Mutations in an antibody Fv directed at a DUF732 protein

The target was a DUF732 domain-containing protein from Amycolatopsis: MRARTIIATITVTCGVLLSGCSTAVSPPDPKAQWTAAMKSAGFVPNSPRTYDEMFEAAKNFCSAGSALAISGLARTVLTPEMADRTAMPARGKDPDTAAKAYGDATWKWACGHQ

The starting Fv, numbered sequentially along each chain, was: VH: EVQLVQSGAEVKKPGESLKISCKGSGYTFKSAAIGWVRQMPGKGLEWMGIIAPGLSARRYSPSFQGQVTISADKSITTAYLQWSSLKASDTAMYYCARIYYKGNPFFDHWGQGTLVTVSS VL: DIVMTQTPLSSPVTLGQPASISCRSSQSLLDSLGVNLLYWLQQRPGQPPRLLIYEASKRASGVPDRFSGSGAGTDFTLKISRVEAEDVGVYYCMQAFSLPYTFGGGTKVEIK

Structure prediction before any mutation:
């Protein structure tokens, strides 16, 4: 991969030393990024629910039109006061901080607004 | 057009169970929440609780927690309010309302109400 | 819980004259983005509640411009510039700043 392979041996490539020397980095997996954000914010699905199911459920709210609107919904129904009555409650975190994290990650990763 | 259509009036005796319904149409049911509001005879309005069917999540107002069950069936776009054992003090009008978020919440669609009468 | 206090309890008004309804909250309803999460609902006799005003001052779709909302923080006002017969009913303020959402006690507007 070295555009400098030419330098070393005058082989190849690449002008791309300049343009094609992109490091082959896999794009971030949206579900994995969202799941990491949920874990960091203290969201834990109540059994038998899974993070994968909750990621797909989060897409239901992309019509809200902003991360802030999604945060408002999360603050309403996912905060600790009702932890035992919801599929993926936030536990052990400030409710406003958790709701913001949910809205930001959902808007970015579940709704494709990077 | 958005509509919330509630089940009909009920006359019950103390100790009986009851499940009343609120069917939503004209919008994406999973993308909004439904709240339940009680109005006792001659009194004001009280929020009872909220359900977000798309998140399988619900939240009760503290004075109603343990007193009622709020649920939904996404396949028929219907929310429910349920008592396992009615009391005379449950006599009231019950409204459902859609809570839709475009930035801040909107409460612009309400069901027609379900009158529940509980008497000996 | 945030306590919402409305005054007056009853507002008899001559047809065509203004009405003014006050709502006070036990704590500020101003969010971190500068929005007051205060709502006004109308309940005509025998009907469900209807949204009139959202975010303290914005009229909901289909609400006549004789209705206006004002105020900020803890003090809010609903005004009807010229009361019509169809305006008879009970008016409620409601906060959506924190859960549980709470209503004022209501103000009955009637034609005298």
């Amino acid at each position: 991969m070295r555009a400098r392979t030419i330098i070393a041996t005058i082989t190849v490539t690449c002008g791309v030393l300049l343009s094609g020397c992109s490091t082959a980095v896999s794009p971030p997996d949206p579900k994995a990024q969202w799941t990491a954000a949920m874990k960091s914010a203290g969201f834990v699905p109540n059994s038998p629910r899974t993070y994968d199911e909750m990621f797909e459920a989060a897409k239901n709210f992309c019509s809200a039109g902003s991360a802030l609107a999604i945060s408002g919904l999360a603050r309403t129904v996912l905060t600790p006061e009702m932890a035992d009555r919801t599929a993926m409650p936030a536990r052990g975190k400030d409710p406003d901080t958790a709701a913001k994290a949910y809205g930001d990650a959902t808007w970015k990763w579940a709704c494709g607004h990077q | 057009e958005v509509q919330l259509v509630q089940s009909g009036a009920e006359v019950k005796k103390p100790g009986e169970s009851l499940k009343i319904s609120c069917k939503g149409s004209g919008y994406t049911f999973k993308s909004a929440a439904i709240g339940w509001v009680r109005q006792m005879p001659g009194k004001g309005l009280e929020w009872m609780g909220i359900i977000a069917p798309g998140l399988s999540a619900r939240r009760y107002s503290p004075s109603f927690q343990g007193q009622v069950t709020i649920s939904a069936d996404k396949s028929i776009t219907t929310a429910y309010l349920q008592w396992s054992s009615l009391k005379a003090s449950d006599t009231a009008m019950y409204y459902c309302a859609r809570i839709y978020y475009k930035g801040n919440p909107f409460f612009d669609h309400w069901g027609q109400g379900t009158l529940v009468t509980v008497s000996s | 819980d945030i306590v919402m206090t409305q005054t007056p309890l009853s507002s008899p008004v001559t047809l065509g004259q203004p009405a003014s309804i006050s709502c006070r909250s036990s704590q500020s309803l101003l969010d971190s983005l500068g929005v007051n999460l205060l709502y006004w609902l109308q309940q005509r006799p025998g009907q469900p509640p209807r949204l009139l005003i959202y975010e303290a001052s914005k009229r909901a779709s289909g609400v006549p411009d004789r209705f206006s909302g004002s105020g900020a923080g803890t003090d809010f006002t609903l005004k009807i510039s010229r009361v019509e017969a169809e305006d008879v009913g009970v008016y409620y303020c409601m906060q959506a700043f924190s859960l549980p959402y709470t209503f004022g006690g209501g103000t009955k507007v009637e034609i005298k």

All structures and binding outcomes here were predicted by computation, and none was measured.

The first trial was heavy-chain L55G, in CDR-H2. The starting design had no reliable placement on the target, so the leucine had no known partners. The predicted direction of binding was downward. The glycine variant could not be placed either, leaving the loss unexplained.

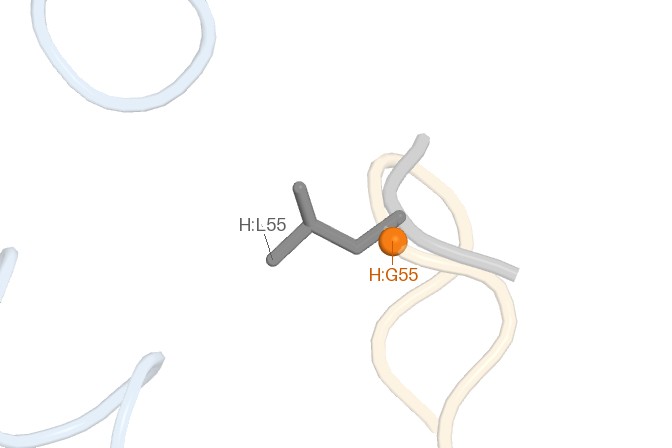
Heavy-chain L55G, with the old binder laid onto the new pose and no target residue near enough to draw; close-ups show old side chains gray, new ones orange and target residues blue. In every panel, a dashed line is a polar contact in that particular model; the description keeps to bonds found in a majority of the models.

The second trial combined heavy-chain I50F in CDR-H2 with K102L and G103M in CDR-H3, again without known contacts. Together they hurt predicted binding. The added hydrophobic bulk produced no dependable pose, and no one mutation could be blamed.

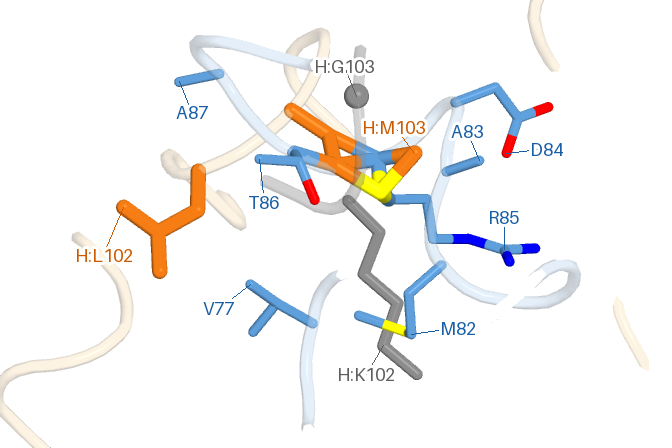
Heavy-chain K102L and G103M near target V77 and M82 through A87, with the old binder laid onto the new pose.

The third trial, light-chain F97Y, added a hydroxyl to a CDR-L3 ring with no assigned partner. The variant was predicted to bind about as tightly as the starting design, which remained the running best. Its placement was still uncertain.

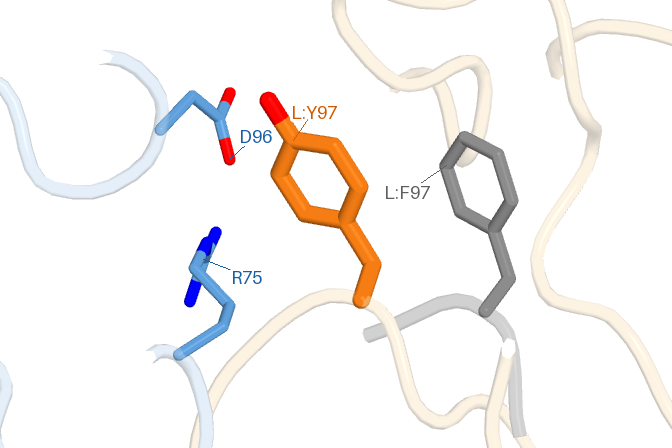
Light-chain F97Y with target R75 and D96.

The fourth trial made heavy-chain Y101F in CDR-H3, light-chain L33F in CDR-L1 and light-chain L99Q in CDR-L3, all at positions without established contacts. Predicted binding was greatly enhanced, and the mutant became the running best. A pose emerged in which light-chain F33 lay against target D96, T97 and K100, and light-chain Q99 hydrogen-bonded to the backbone of target T76. Heavy-chain F101 made no consistent contact yet. A broad ring on a helix surface and an amide able to bind backbone plausibly anchored the light chain, although the three contributions were not separated.

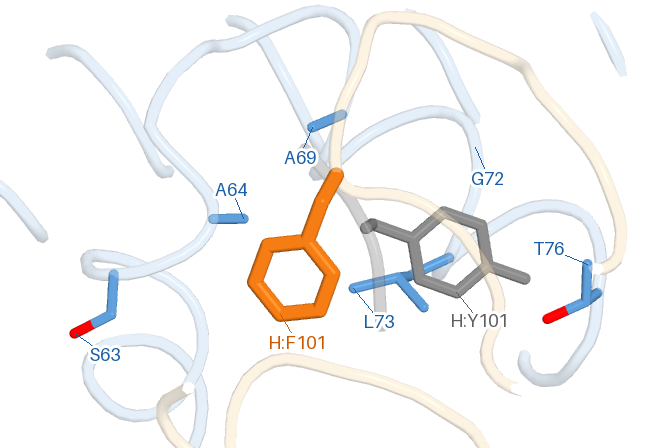
Heavy-chain Y101F with target S63, A64, A69, G72, L73 and T76.

The fifth trial was heavy-chain L55F, where the leucine now rested on target F61 and L78. The variant was expected to fall short of the running best in binding. The ring kept both partners and added target V77 and Y102, but heavy-chain T28 lost its contact with target S63. Fitting the larger side chain may have cost packing elsewhere.

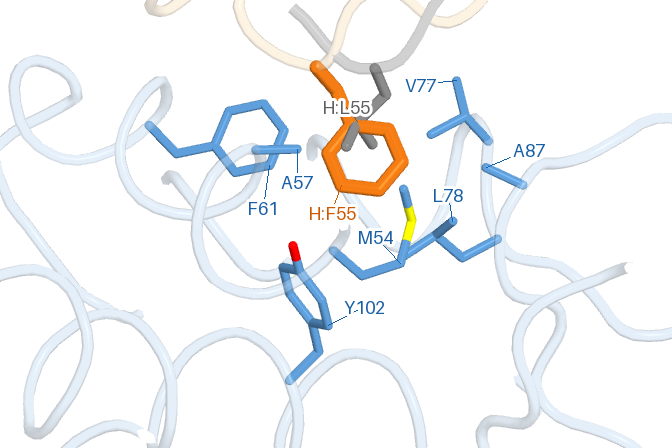
Heavy-chain L55F among target residues including F61, V77, L78 and Y102.

The sixth trial, heavy-chain A33D, replaced a CDR-H1 alanine that grazed target L73. The result was a large predicted loss of binding relative to the running best. No reliable pose remained, probably because a carboxylate is costly to bury beside a hydrophobic part of a helix.

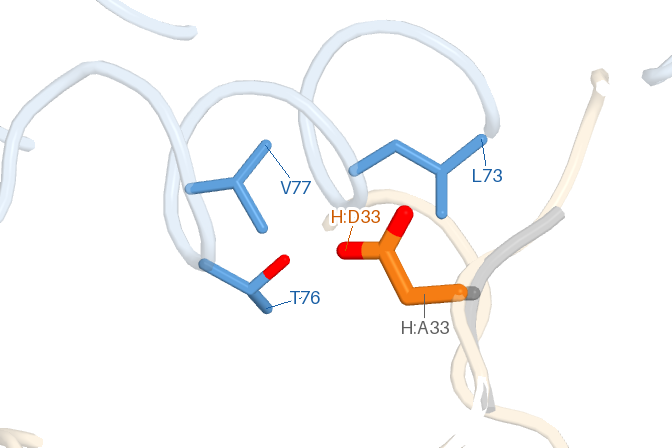
Heavy-chain A33D, laid onto the earlier design's pose, with target L73, T76 and V77.

The seventh trial joined heavy-chain R59Y and Y100F with light-chain S32I. Heavy-chain R59 had packed against target P80 and M82, and heavy-chain Y100 had brushed target A69 and L73. Light-chain S32 had hydrogen-bonded to target D94 and D96. Predicted binding moved steeply downward, and the variant could not be placed with confidence. Isoleucine has no hydroxyl to offer the aspartates, a plausible cause, though the heavy-chain mutations could also have been responsible.

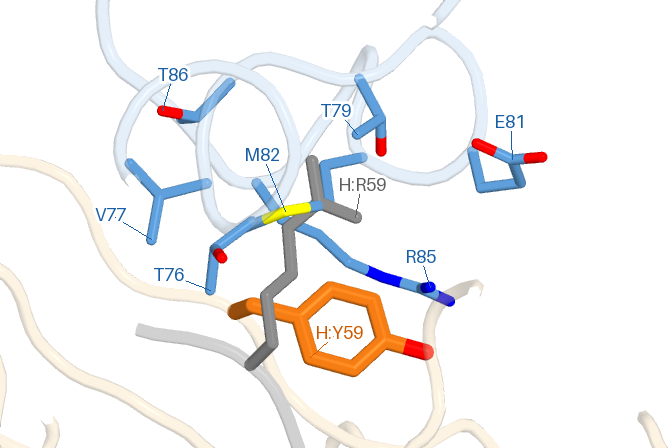
Heavy-chain R59Y with target residues including V77, E81, M82 and R85.

The eighth trial made heavy-chain A32N and S56H with light-chain F97L. The alanine and serine had lightly touched target L73 and R85, respectively, while the phenylalanine's backbone had hydrogen-bonded to target R75. The combination hurt modelled binding. Heavy-chain N32 skimmed target F61, heavy-chain H56 met target R49, and light-chain L97 held no steady contact. Packing was gained on target L73 and V77 but lost on target S63, and light-chain S32 no longer bonded to target D94. The lost hydrogen bonds may have outweighed the new packing.

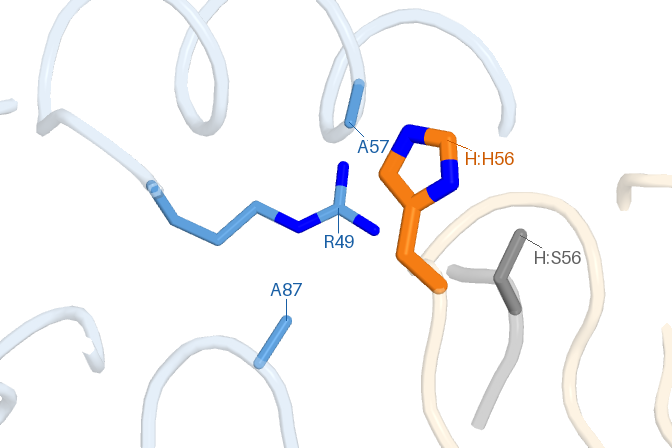
Heavy-chain S56H with target R49, A57 and A87.

The ninth trial combined heavy-chain A52Y with light-chain F97E and Y101N. The alanine had sat against target V77, the phenylalanine had made its backbone bond to target R75, and the tyrosine had just reached target T76. The variant was predicted to be a far looser binder than the running best, and it had no settled pose. A tyrosine may have been too large for the alanine's place, and glutamate near target R75 did not rescue the combination.

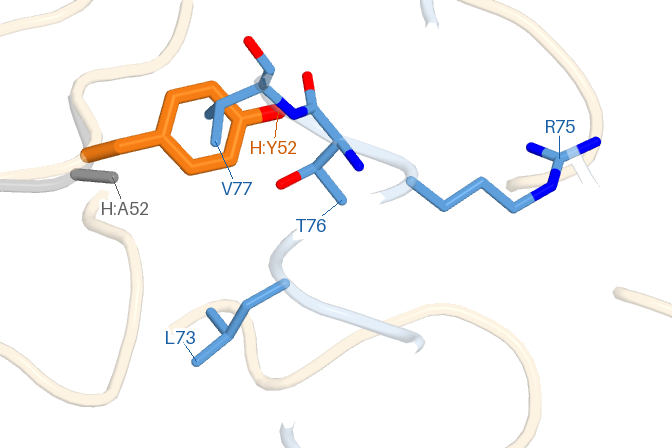
Heavy-chain A52Y, laid onto the earlier design's pose, with target L73, R75, T76 and V77.

The tenth trial, light-chain D31S, replaced an aspartate that packed against the like-charged target D96. Predicted binding was roughly preserved, and the running best stood. Serine only grazed target D96, while the light-chain S32 bond to target D94 and the heavy-chain T28 contact with target S63 disappeared. Relief of repulsion may have been offset by poorer contact.

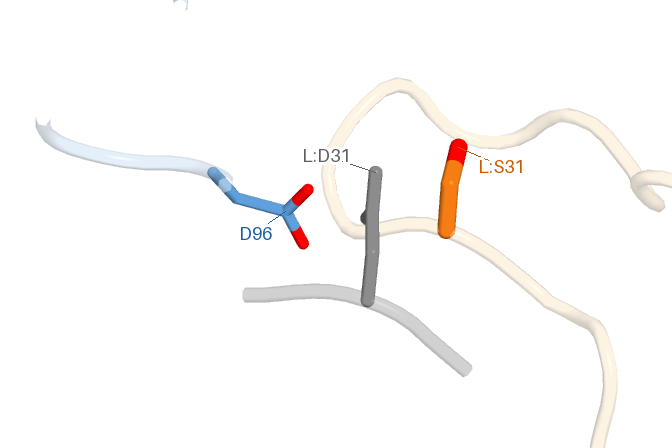
Light-chain D31S with target D96.

The eleventh trial made light-chain F33L, A96G and Q99E. The phenylalanine had covered target D96, T97 and K100, the alanine's backbone had bonded to target R75, and the glutamine had bonded to the backbone of target T76. The variant was expected to fall far short of the running best in binding. Its placement became unreliable. Loss of the ring, a more flexible backbone and loss of the amide's hydrogen-bond donor could each have contributed.

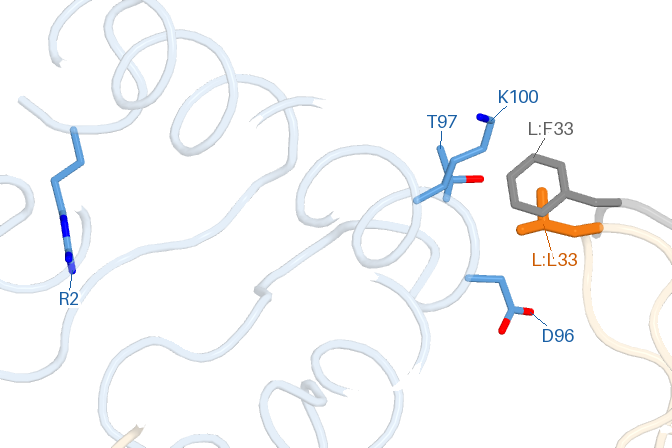
Light-chain F33L with target R2, D96, T97 and K100.

The twelfth trial was heavy-chain R59K, at the arginine lying against target P80 and M82. The computed result was a large loss of binding, with no dependable pose. Since lysine kept the positive charge, arginine's reach or flat guanidinium group probably mattered. That also fitted the earlier result with tyrosine here.

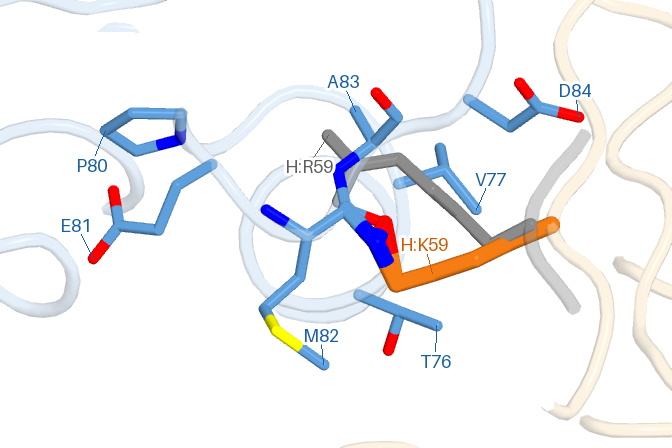
Heavy-chain R59K with target T76, V77 and P80 through D84.

The thirteenth trial, heavy-chain G54R, changed a CDR-H2 glycine whose backbone hydrogen-bonded to target N60. The direction of predicted binding was sharply downward. The variant had no trustworthy placement, suggesting that the loop needed either a conformation favored by glycine or the room left by having no side chain.

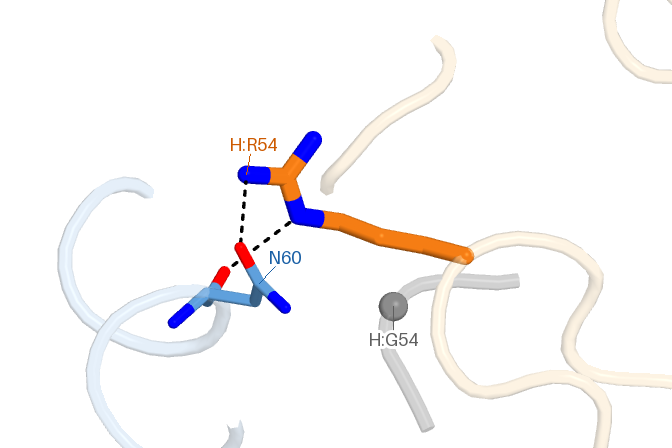
Heavy-chain G54R with target N60.

The fourteenth trial was heavy-chain I50S, where isoleucine had packed against target T76 and V77. The mutation badly hurt predicted binding and left the pose unresolved. A small polar residue probably removed hydrophobic support, whether for the target or for the antibody's own loops.

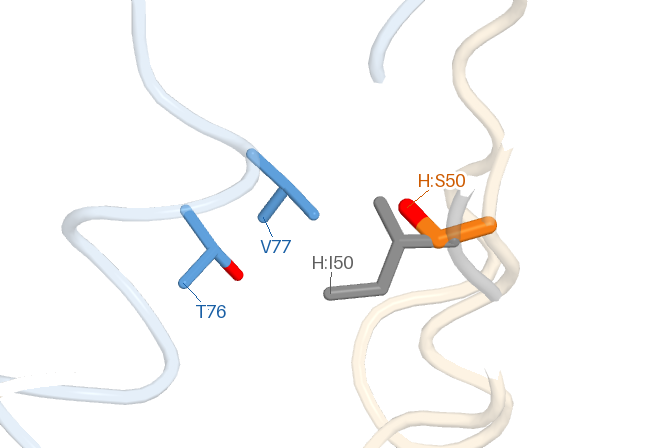
Heavy-chain I50S with target T76 and V77.

The fifteenth trial, light-chain D31N, again changed the aspartate pressed against target D96. The variant was modelled as a tighter binder than the running best and replaced it. Asparagine retained the packing on target D96. Set beside the serine result, this suggested that removing the charge paid off when the side chain's size and shape were kept.

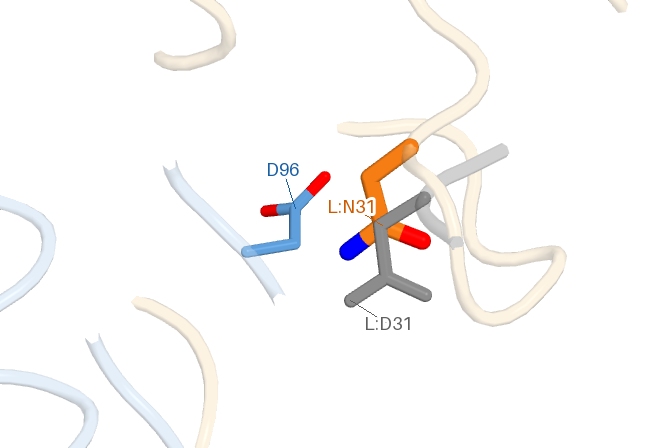
Light-chain D31N with target D96.

The sixteenth trial combined heavy-chain F106Y with light-chain S32T and F97Y. Heavy-chain F106 had no regular target contact, light-chain S32 bonded to target D94 and D96, and the light-chain F97 backbone bonded to target R75. Predicted binding was enhanced, and all three mutations entered the running best. Both light-chain replacements kept those bonds, and heavy-chain Y106 still had no steady partner. Heavy-chain G103 gained a backbone-to-backbone hydrogen bond with target L68, while heavy-chain Q65 lost a bond to target R85. CDR-H3 may have settled more favorably, but contacts at the mutated positions did not explain the gain.

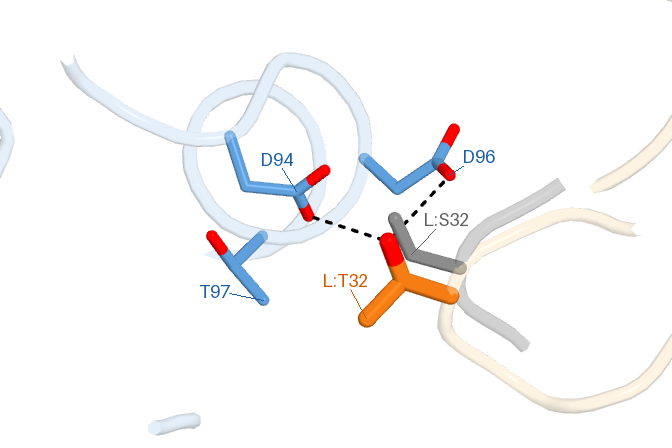
Light-chain S32T with target D94, D96 and T97.

The seventeenth trial made heavy-chain I50Y with light-chain N31D and Y97V. The isoleucine by then only brushed target T76, the asparagine packed against target D96, and the tyrosine's backbone bonded to target R75. The variant was expected to bind far more weakly than the running best. In a shifted pose, heavy-chain Y50 rested on target V77, light-chain D31 grazed target R75, and light-chain V97 had no stable contact. New heavy-chain contacts formed with target N60, L73 and A87, but heavy-chain G103 lost its bond to target L68, and light-chain T32 lost its bond to target D94 and its backbone bond to target D96. Restored repulsion and added bulk may both have displaced the antibody.

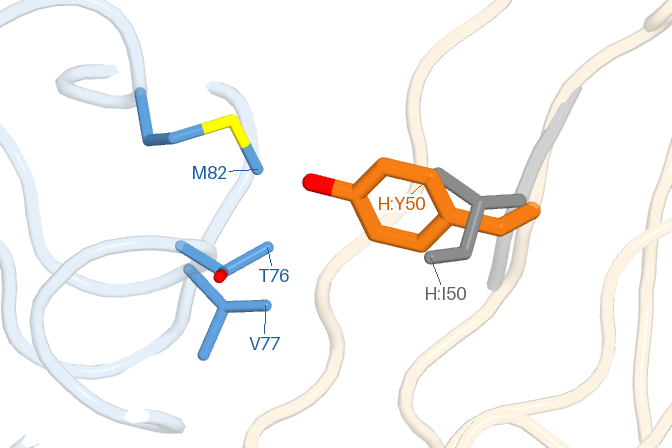
Heavy-chain I50Y with target T76, V77 and M82, the old binder laid onto the new pose.

The best design overall came from the sixteenth trial and carried heavy-chain Y101F and F106Y with light-chain D31N, S32T, L33F, F97Y and L99Q. It was predicted to bind far better than the start, with moderate confidence in its interface.

Its sequence was: VH: EVQLVQSGAEVKKPGESLKISCKGSGYTFKSAAIGWVRQMPGKGLEWMGIIAPGLSARRYSPSFQGQVTISADKSITTAYLQWSSLKASDTAMYYCARIYFKGNPYFDHWGQGTLVTVSS VL: DIVMTQTPLSSPVTLGQPASISCRSSQSLLNTFGVNLLYWLQQRPGQPPRLLIYEASKRASGVPDRFSGSGAGTDFTLKISRVEAEDVGVYYCMQAYSQPYTFGGGTKVEIK

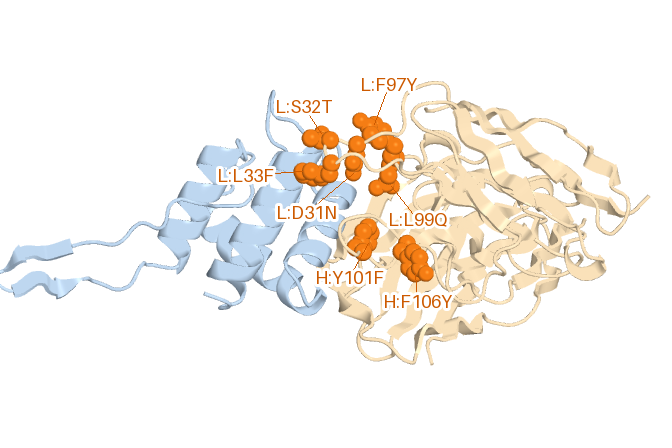
The whole final complex, with the target pale blue, the binder pale orange and side chains that differ from the start as orange spheres.

In the light chain, the predictions favored a neutral amide at position 31 against target D96, a hydroxyl at 32 bonding to target D94 and D96, and an aromatic ring at 33 across target D96, T97 and K100. They also favored an aromatic residue at light-chain 97, with its backbone bonded to target R75, and glutamine at light-chain 99 for the backbone of target T76. Among these, only the gain at position 31 was isolated by a single mutation.

In the heavy chain, the favored design relied largely on packing. Its F101 ended up against target A69, G72, L73 and T76, while its S31, L55, A57 and R59 met target A64, F61, V77 and M82, respectively, and its G103 bonded to the backbone of target L68. The predictions favored keeping heavy-chain A33, I50, G54, L55 and R59, where even lysine was no substitute for arginine. They argued against negative charge beside target L73 or D96, extra bulk at heavy-chain 54 or 55, and trading the light chain's hydrogen bonds for more packing elsewhere.